# Nanobody mutations at an interface with threonylcarbamoyl-AMP synthase

Target, threonylcarbamoyl-AMP synthase from a Gammaproteobacteria bacterium: MSLVSIAEGAEIVRGGGVIAYPTEGCYGLGCNPMDAQSVQRILSIKRRHFSKGLILISDHRKRLEPYFTCLPKATRDEILASWPGPVTWLLPARANIPRLVRGDHQSIALRVSDHPVVRMLCQQANMAIVSTSANRSSQLPHRLQKTVLDEFKNDVDGVVKGRIGQRRTPSVIRNGLDGSTIRS

Starting nanobody (VHH): QVQLVESGGGLVQAGGSLRLSCAASGSIFSIYDMGWYRQAPGKQRELVAVILVSGKTTYADSVEGRSTISSDNAKNTVYLQLSSLKPEDTAVYYCNADPFGGAGGADGYEYWGQGTQVTVSS

Backbone model:
């Protein structure tokens, strides 16, 4: 396992691997959301029960469209205006979404990122990617590349080069059905 | 911000029962998936039970049939009822609050209590 370019990271994701990569506020762990083995690896690293679900992140809403049924009319303009940006929306999940990703919810958590590394990874992998913080249970998310390398070198297939963004708080979470804020 | 305080732990004979309580500051049930986890000495923290915002419950295999997670919105409290206790259930039990949809835990921003000790004597 080594430090990899964005192109190498995208190849790892396409091949069913797990990467660590910089995001707006911390390093994330990511994989192809439709690859059950990769998703299970991330859940095991995190010791996270699948019932809670995972976020999917993308460069454009088009790559998220396979995961949700609709942008509800009441919130559509608001959702589109917030993306790209630091807002995660809970949208109605399509029936075929893997349980390991959706959890035991009727919704799916989705975000379009403006972070350049995230955008290039999704573009080159040609897919939305799982997004969860690169940390162990009960630890704060890691913000330094060296810490991520040291912590996860035996758990991931590559750590993508780049710098995290300037954000110091998590994304806002909003309900796509009515626009209400779940986490600010 | 959410603060969680666990109570109800203690020493109990094998075969006995305990009810653990998790009191939360602020309203938790409309926006947080709640859970109980435990950590035995020298082991990693593991899931015991989850109650989702929807009310759906999930249990670890090791406690299924012997445990019930529930909530009381009026008291802003989540409970874990444990019965038929075994020495293997000895651990510190932690309450967890995770924003609905998994996004909070995915960002590493979930809330934990300080824990309550459960000791089951043989």
């Amino acid at each position: 396992m080594s430090l990899v370019s964005i192109a190498e990271g995208a190849e790892i994701v396409r091949g069913g691997g797990v990467i660590a990569y910089p995001t707006e506020g911390c390093y994330g762990l990511g994989c192809n959301p439709m690859d059950a083995q990769s998703v299970q690896r991330i859940l095991s690293i995190k010791r996270r029960h699948f019932s809670k679900g995972l976020i999917l992140i993308s460069d454009h809403r088009k790559r998220l469209e396979p995961y949700f049924t609709c942008l509800p009319k009441a919130t559509r303009d608001e959702i589109l205006a917030s993306w790209p940006g630091p807002v995660t929306w809970l949208l109605p999940a399509r029936a075929n979404i893997p349980r390991l990703v959706r959890g035991d919810h009727q919704s799916i958590a989705l975000r379009v990122s403006d972070h350049p590394v995230v955008r290039m990874l999704c573009q080159q992998a040609n897919m939305a990617i799982v997004s969860t913080s690169a940390n162990r249970s009960s630890q704060l998310p890691h913000r330094l590349q060296k810490t991520v390398l040291d912590e996860f070198k035996n758990d991931v297939d590559g750590v993508v080069k780049g710098r995290i963004g300037q954000r110091r708080t998590p994304s806002v979470i909003r309900n796509g059905l009515d626009g209400s804020t779940i986490r600010s | 911000q959410v603060q969680l305080v666990e109570s109800g732990g203690g020493l109990v004979q094998a075969g006995g029962s305990l009810r653990l309580s998790c009191a939360a500051s602020g309203s938790i049930f409309s926006i947080y998936d709640m859970g109980w986890y435990r950590q035995a000495p020298g082991k990693q923290r593991e899931l015991v039970a989850v109650i989702l915002v929807s009310g759906k419950t999930t249990y670890a295999d090791s406690v299924e049939g012997r445990s019930t997670i529930s909530s009381d919105n009026a008291k802003n409290t989540v409970y874990l009822q444990l019965s038929s206790l075994k020495p293997e259930d000895t651990a510190v039990y932690y309450c967890n609050a995770d924003p609905f949809g998994g996004a909070g835990g995915a960002d590493g921003y979930e809330y934990w209590g300080q824990g309550t000790q459960v000791t089951v004597s043989s």

The site combines a largely basic target segment (Arg47 to Lys52), nonpolar residues (Ile55, Leu90, Pro170, Ile173) and a polar rim including Asp104, His105, Ser133 and Arg183. The binder reaches it mainly through CDR3, supported by CDR1, CDR2 and framework residues. Numbering is sequential along each chain and follows no antibody scheme.

All structures and effects described here are model predictions, untested by experiment. Each candidate mutates the reference, the best binder so far, which is initially the starting nanobody.

## Candidate 1

Three CDR3 mutations are combined: Ala103 to Leu, Gly105 to Tyr and Glu110 to Leu. Ala103 rests against target Ile55 and Ile173, while the other two only graze the target. The predicted effect is strongly negative, and no reliable binding mode emerges. Larger side chains may crowd the loop, but their contributions cannot be separated.

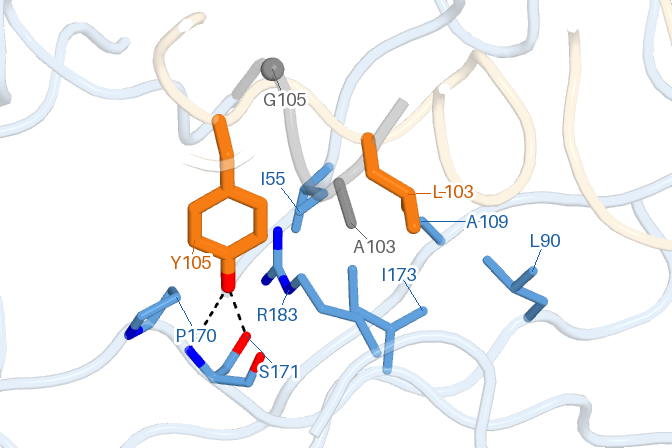
Ala103 to Leu and Gly105 to Tyr near target Ile55, Leu90 and Ile173, with old side chains gray, new ones orange and target residues blue. Dashes in these pictures mark polar contacts in a single prediction; the discussion ignores those that don't recur across predictions.

## Candidate 2

This CDR3 candidate carries Gly104 to Asp, Tyr109 to Thr and Glu110 to Leu. Only Tyr109 makes substantial contact, against target Pro141 and Pro170. A large loss is predicted, with the binder's placement uncertain. Removing the aromatic ring or restricting the backbone at 104 could each contribute.

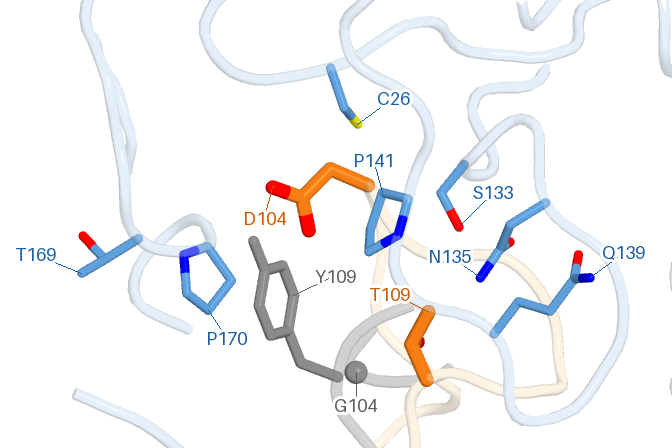
Gly104 to Asp and Tyr109 to Thr, superposed on the earlier pose near target Ser133, Pro141 and Pro170.

## Candidate 3

Ala103 to Trp alone enlarges the side chain lying against target Ile55 and Ile173. It is predicted to be very harmful, leaving no dependable model of the complex. A space that suits a methyl group probably cannot take an indole.

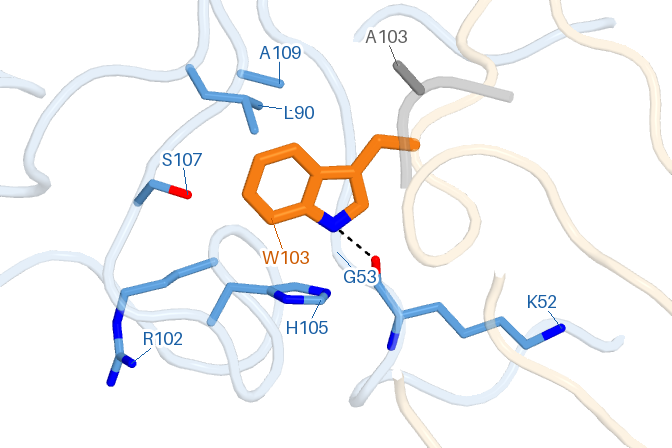
Ala103 to Trp with target Lys52, Leu90 and His105.

## Candidate 4

Asp107 to Thr alters a CDR3 residue that contacts target Pro170, hydrogen-bonds to the backbone and side chain of Ser171, and forms a salt bridge with Arg183. The mutation is expected to hurt, and the pose is unresolved. Neutral threonine cannot replace the charge pairing, a likely cause.

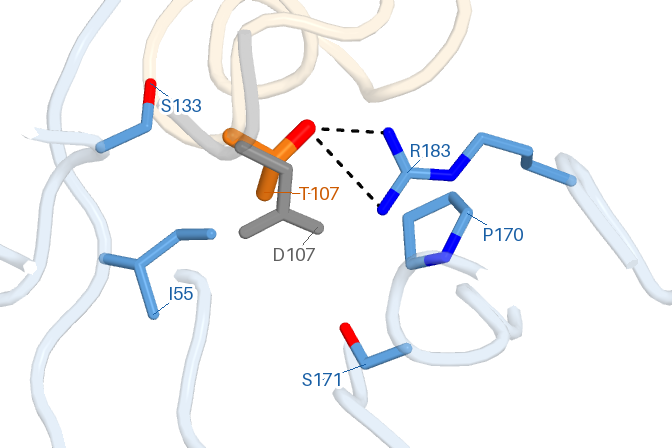
Asp107 to Thr with target Pro170, Ser171 and Arg183.

## Candidate 5

Gly102 to Asn affects a CDR3 residue whose backbone hydrogen-bonds to target Arg48 and the backbone of Lys52. The predicted loss is large, without a trustworthy pose. Glycine may allow a close approach or backbone geometry that asparagine disturbs.

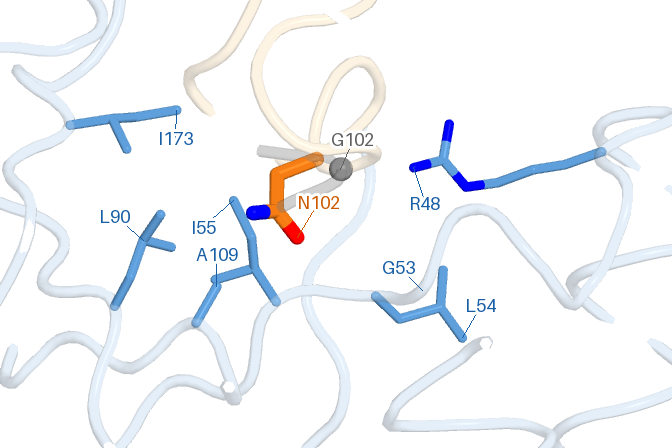
Gly102 to Asn with target Arg48, Gly53 and Ile55.

## Candidate 6

Three consecutive CDR3 residues change: Gly108 to Thr, Tyr109 to His and Glu110 to His. The Gly108 backbone bonds to target Ser133, Tyr109 lies on target Pro141 and Pro170, and Glu110 skims target Lys52. The set is expected to hurt badly, and no convincing complex forms. Branching at 108 could distort the loop, although no mutation is isolated.

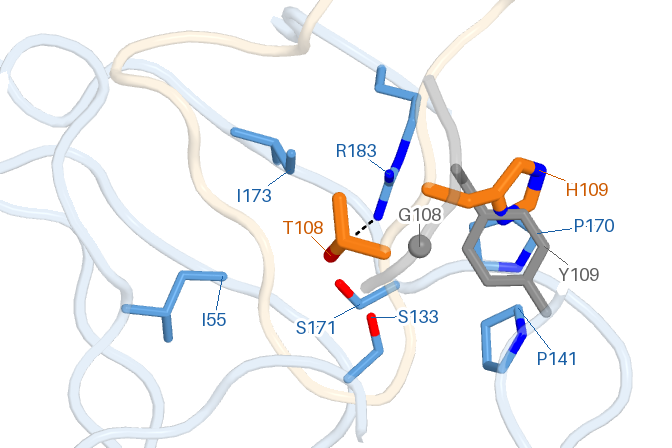
Gly108 to Thr and Tyr109 to His near target Ser133, Pro141 and Pro170.

## Candidate 7

Lys56 to Ser in CDR2 accompanies Gly101 to Phe and Gly104 to Ala in CDR3. Lys56 pairs with target Asp104 but sits near the like-charged target Arg99; both glycines make only marginal contact. The predicted effect is strongly negative, with no reliable pose. Any relief of repulsion may be outweighed by the missing salt bridge or added loop bulk.

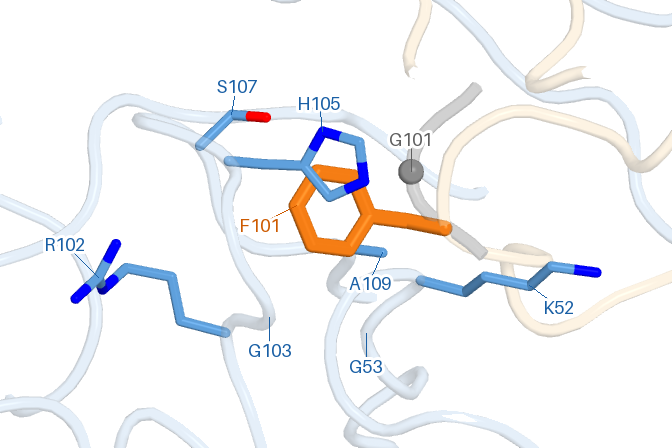
Gly101 to Phe, superposed on the earlier pose near target Lys52, Gly53 and His105.

## Candidate 8

Pro99 to Ser replaces a CDR3 ring that leans on target Ile173. This is predicted to be very harmful, and the binding mode becomes uncertain. Proline probably supplies both nonpolar contact and a backbone constraint that serine lacks.

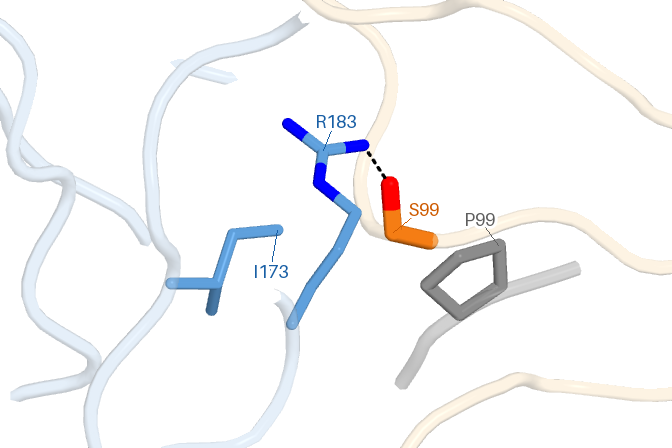
Pro99 to Ser with target Ile173 and Arg183.

## Candidate 9

Asp107 to Tyr replaces the carboxylate that engages target Ser171 and Arg183. A loss is predicted. The tyrosine instead contacts target Cys26, Ile55 and Ser131 to Ser133, hydrogen-bonding to Ser131. Binder Phe100 loses target His105, and binder Trp112 loses target Ser138. Together with the threonine result, this suggests that the aspartate's charge and hydrogen bonds are hard to replace, even with broader packing.

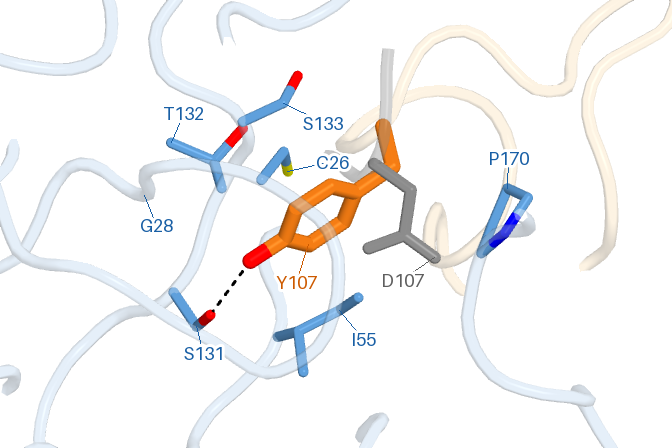
Asp107 to Tyr with target Cys26, Ile55 and Ser131 to Ser133.

## Candidate 10

The CDR3 mutations are Ala103 to Asp, Gly105 to Glu and Ala106 to Gln. Gly105 has little contact; both alanines touch target Ile55, and Ala106 also meets target Thr132 and bonds to the Ser133 backbone. The combination is expected to hurt severely and yields no credible pose. Burying larger polar groups near nonpolar surface is one possible cost.

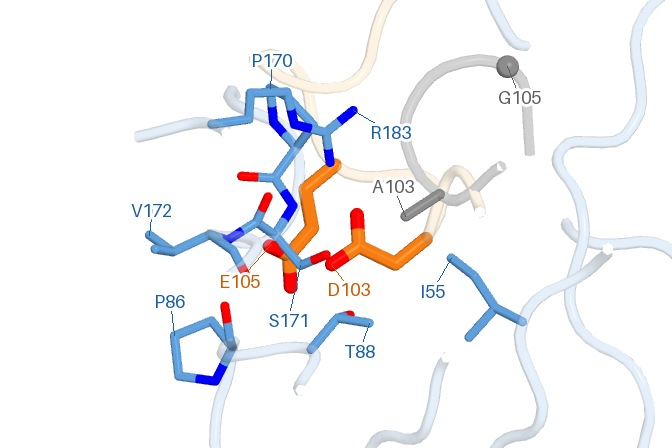
Ala103 to Asp and Gly105 to Glu, superposed on the earlier pose near target Ile55, Ser171 and Arg183.

## Candidate 11

Each CDR receives a mutation: Ile31 to Thr, Thr58 to Tyr and Ala106 to Ile. The old residues contact target Ile182, His49 and the Ile55/Thr132/Ser133 patch, respectively. The set is predicted to be helpful and becomes the reference.

Thr31 retains target Ile182. Tyr58 spreads across target His49, Phe50 and Ser51 and hydrogen-bonds to Arg99 and Asp104, whereas Ile106 makes only glancing contacts. The tyrosine's reach is a plausible source of the gain, but it is not tested alone.

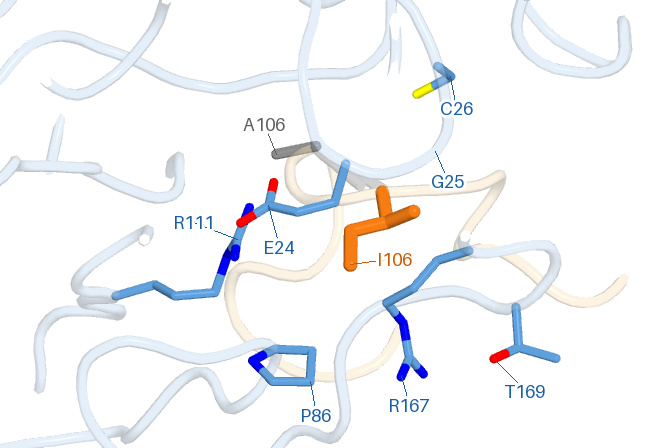
Ala106 to Ile, with the old binder superposed on the new pose, near target Glu24, Cys26 and Arg111.

## Candidate 12

Phe100 to Ile changes a CDR3 residue lying against target Leu90 and His105. A gain is predicted, and the mutation is carried forward. Isoleucine keeps both partners, while binder Ile106 now settles against target Arg111. The smaller hydrophobe may let the loop seat better, though the local contacts do not explain the difference.

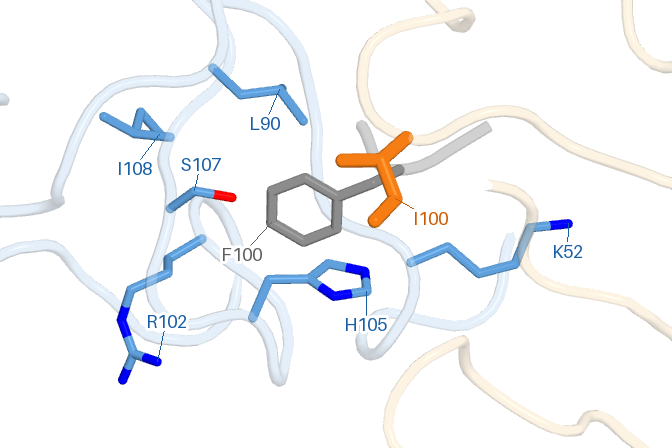
Phe100 to Ile with target Lys52, Leu90 and His105.

## Candidate 13

Gly101 to Thr adds a side chain where CDR3 lightly brushes target Ile55, Thr88, Leu90, Ala109 and Ile173. The predicted effect is strongly negative. Thr101 contacts target Ala109, but binder Ala103 loses a backbone hydrogen bond to target Thr132. Branching beside the backbone may displace the loop.

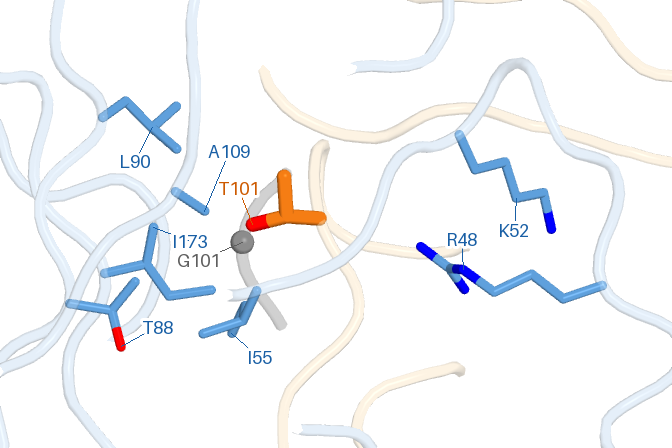
Gly101 to Thr with target Ile55, Leu90 and Ala109.

## Candidate 14

Asp33 to Ser, Tyr58 to Met and Tyr109 to Arg span all three CDRs. Asp33 hydrogen-bonds to target His105, Tyr58 bridges target His49 to Ser51 with Arg99 and Asp104, and Tyr109 covers target Leu140, Pro141 and Pro170. The predicted loss is large, with no dependable pose. Removing two aromatic contacts and a carboxylate together may simply cost too much.

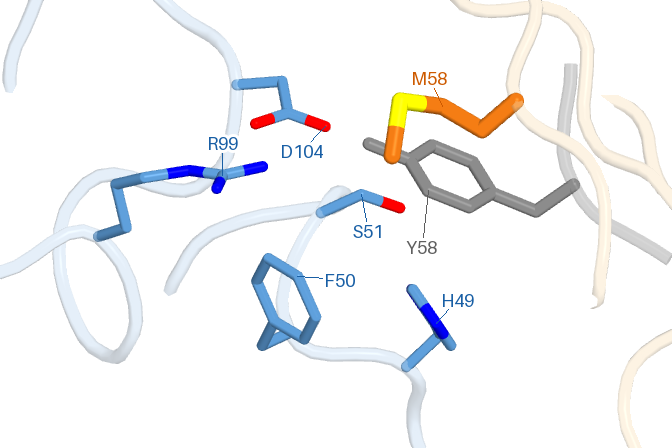
Tyr58 to Met with target His49, Arg99 and Asp104.

## Candidate 15

Gly101 to Phe, now alone, puts a ring at the lightly contacting position near target Leu90 and Ala109. It is predicted to be very harmful. The ring packs widely, including against target Gly53 to Ile55, Leu90 and His105, and binder Gly104 gains a backbone bond to target Thr132. However, binder Asp33 and Leu52 lose target His105, and binder Pro99 loses target Ile173. Rigid bulk apparently fills this space at its neighbors' expense.

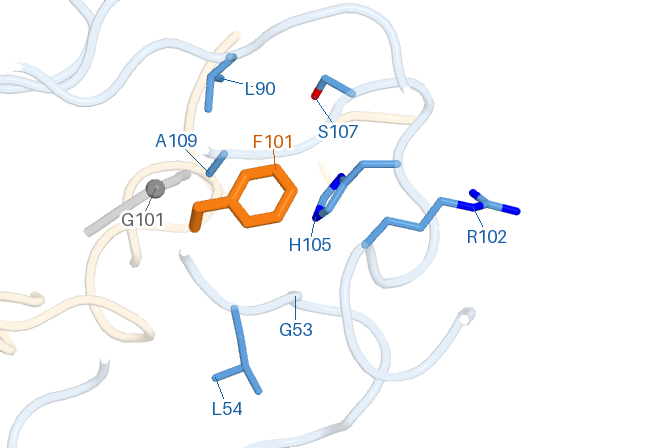
Gly101 to Phe with target Gly53, Leu90 and His105.

## Candidate 16

Ile106 to Pro replaces a CDR3 side chain now resting on target Glu24, Pro86, Arg111 and Ser171. The mutation is expected to help and joins the reference.

Pro106 contacts target Thr23, Ile57 and Ser131. Binder Gly101 and Gly102 gain backbone-to-backbone bonds with target Lys52, and binder Ala103 regains target Ile173. Binder Tyr58 gives up target Phe50 and Arg99, and binder Pro99 gives up target Arg183. Proline may hold the glycine-rich loop in a better-fitting shape.

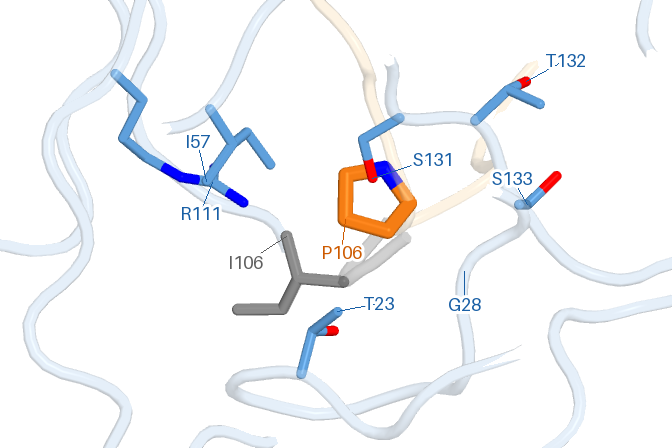
Ile106 to Pro, with the old binder superposed on the new pose, near target Thr23, Ile57 and Ser131.

## Candidate 17

Asp33 to Thr, Pro99 to His and Pro106 to Val replace the residues contacting target His105, Ile173 and the Thr23/Ile57/Ser131 patch, respectively. A large loss is predicted.

Thr33 shifts to target Lys52, His99 touches target Ile173 and Arg183, and Val106 hardly reaches the target. Binder Tyr109 picks up target Pro141, but binder Leu52 loses target His105, and the backbone bonds from binder Gly101 and Gly105 disappear. Removing both prolines may loosen CDR3, although Thr33 could also contribute.

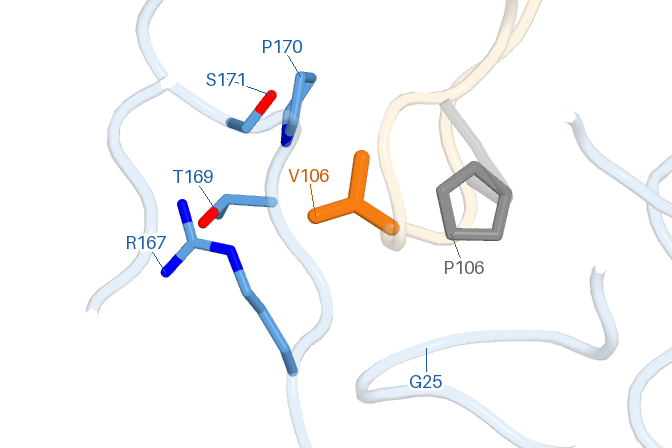
Pro106 to Val, with the old binder superposed on the new pose, near target Gly25, Pro170 and Ser171.

## Candidate 18

Gly101 to Gln modifies a residue whose backbone now bonds to target Lys52. It is predicted to be harmless but offers no clear gain, so the reference stands. Gln101 keeps that bond, hydrogen-bonds to the backbones of target Leu54, Val101, Arg102 and Ala109, and contacts target His105, Ser107 and Ile108. These bonds may only repay the cost of burying an amide. A flexible, unbranched chain may fit where Thr and Phe do not, though those were tried without Pro106.

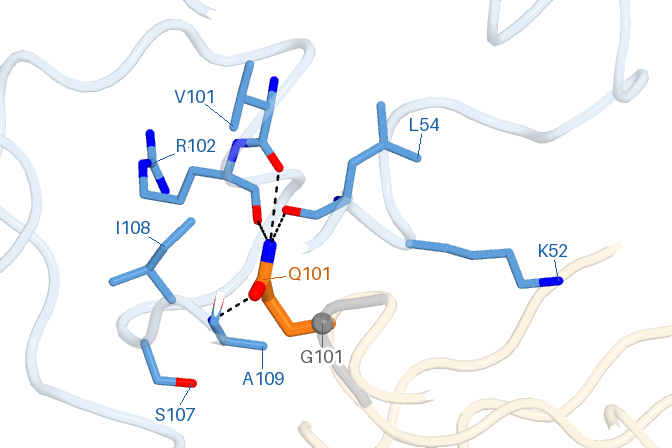
Gly101 to Gln with target Lys52, Leu54, Arg102 and Ala109.

## Final design

The best design is candidate 16, carrying Ile31 to Thr, Thr58 to Tyr, Phe100 to Ile and Ala106 to Pro. Its interface is modelled with confidence, and the predicted gain over the start is large.

Final sequence: QVQLVESGGGLVQAGGSLRLSCAASGSIFSTYDMGWYRQAPGKQRELVAVILVSGKTYYADSVEGRSTISSDNAKNTVYLQLSSLKPEDTAVYYCNADPIGGAGGPDGYEYWGQGTQVTVSS

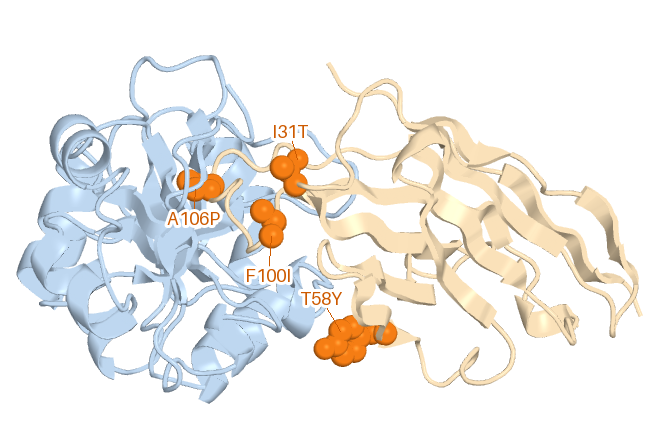
The final complex, with the target pale blue, the binder pale orange and side chains that differ from the start as orange spheres.

## What the predictions favor

The predictions favor a compact CDR3 whose backbone bonds to target Lys52 and Ser133. Small residues suit binder positions 101 to 103, with glutamine tolerated at 101. Pro99 contacts target Ile173, Ile100 suits target His105 better than phenylalanine, and Pro106 fits against target Thr23, Ile57 and Ser131. A carboxylate at binder 107 serves target Ser171 and Arg183.

Around this core, binder Tyr58 spans target His49, Ser51 and Asp104, and binder Tyr109 covers target Pro170. Binder Asp33, Lys56 and Asp98 complement target His105, Asp104 and Arg48, respectively. None of these five positions is tested alone.

The changes to avoid are branching or aromatic bulk at 101, asparagine at 102, a large side chain at 103, and loss of Pro99 or Asp107. Additional contacts are not expected to help when they displace those the loop already makes.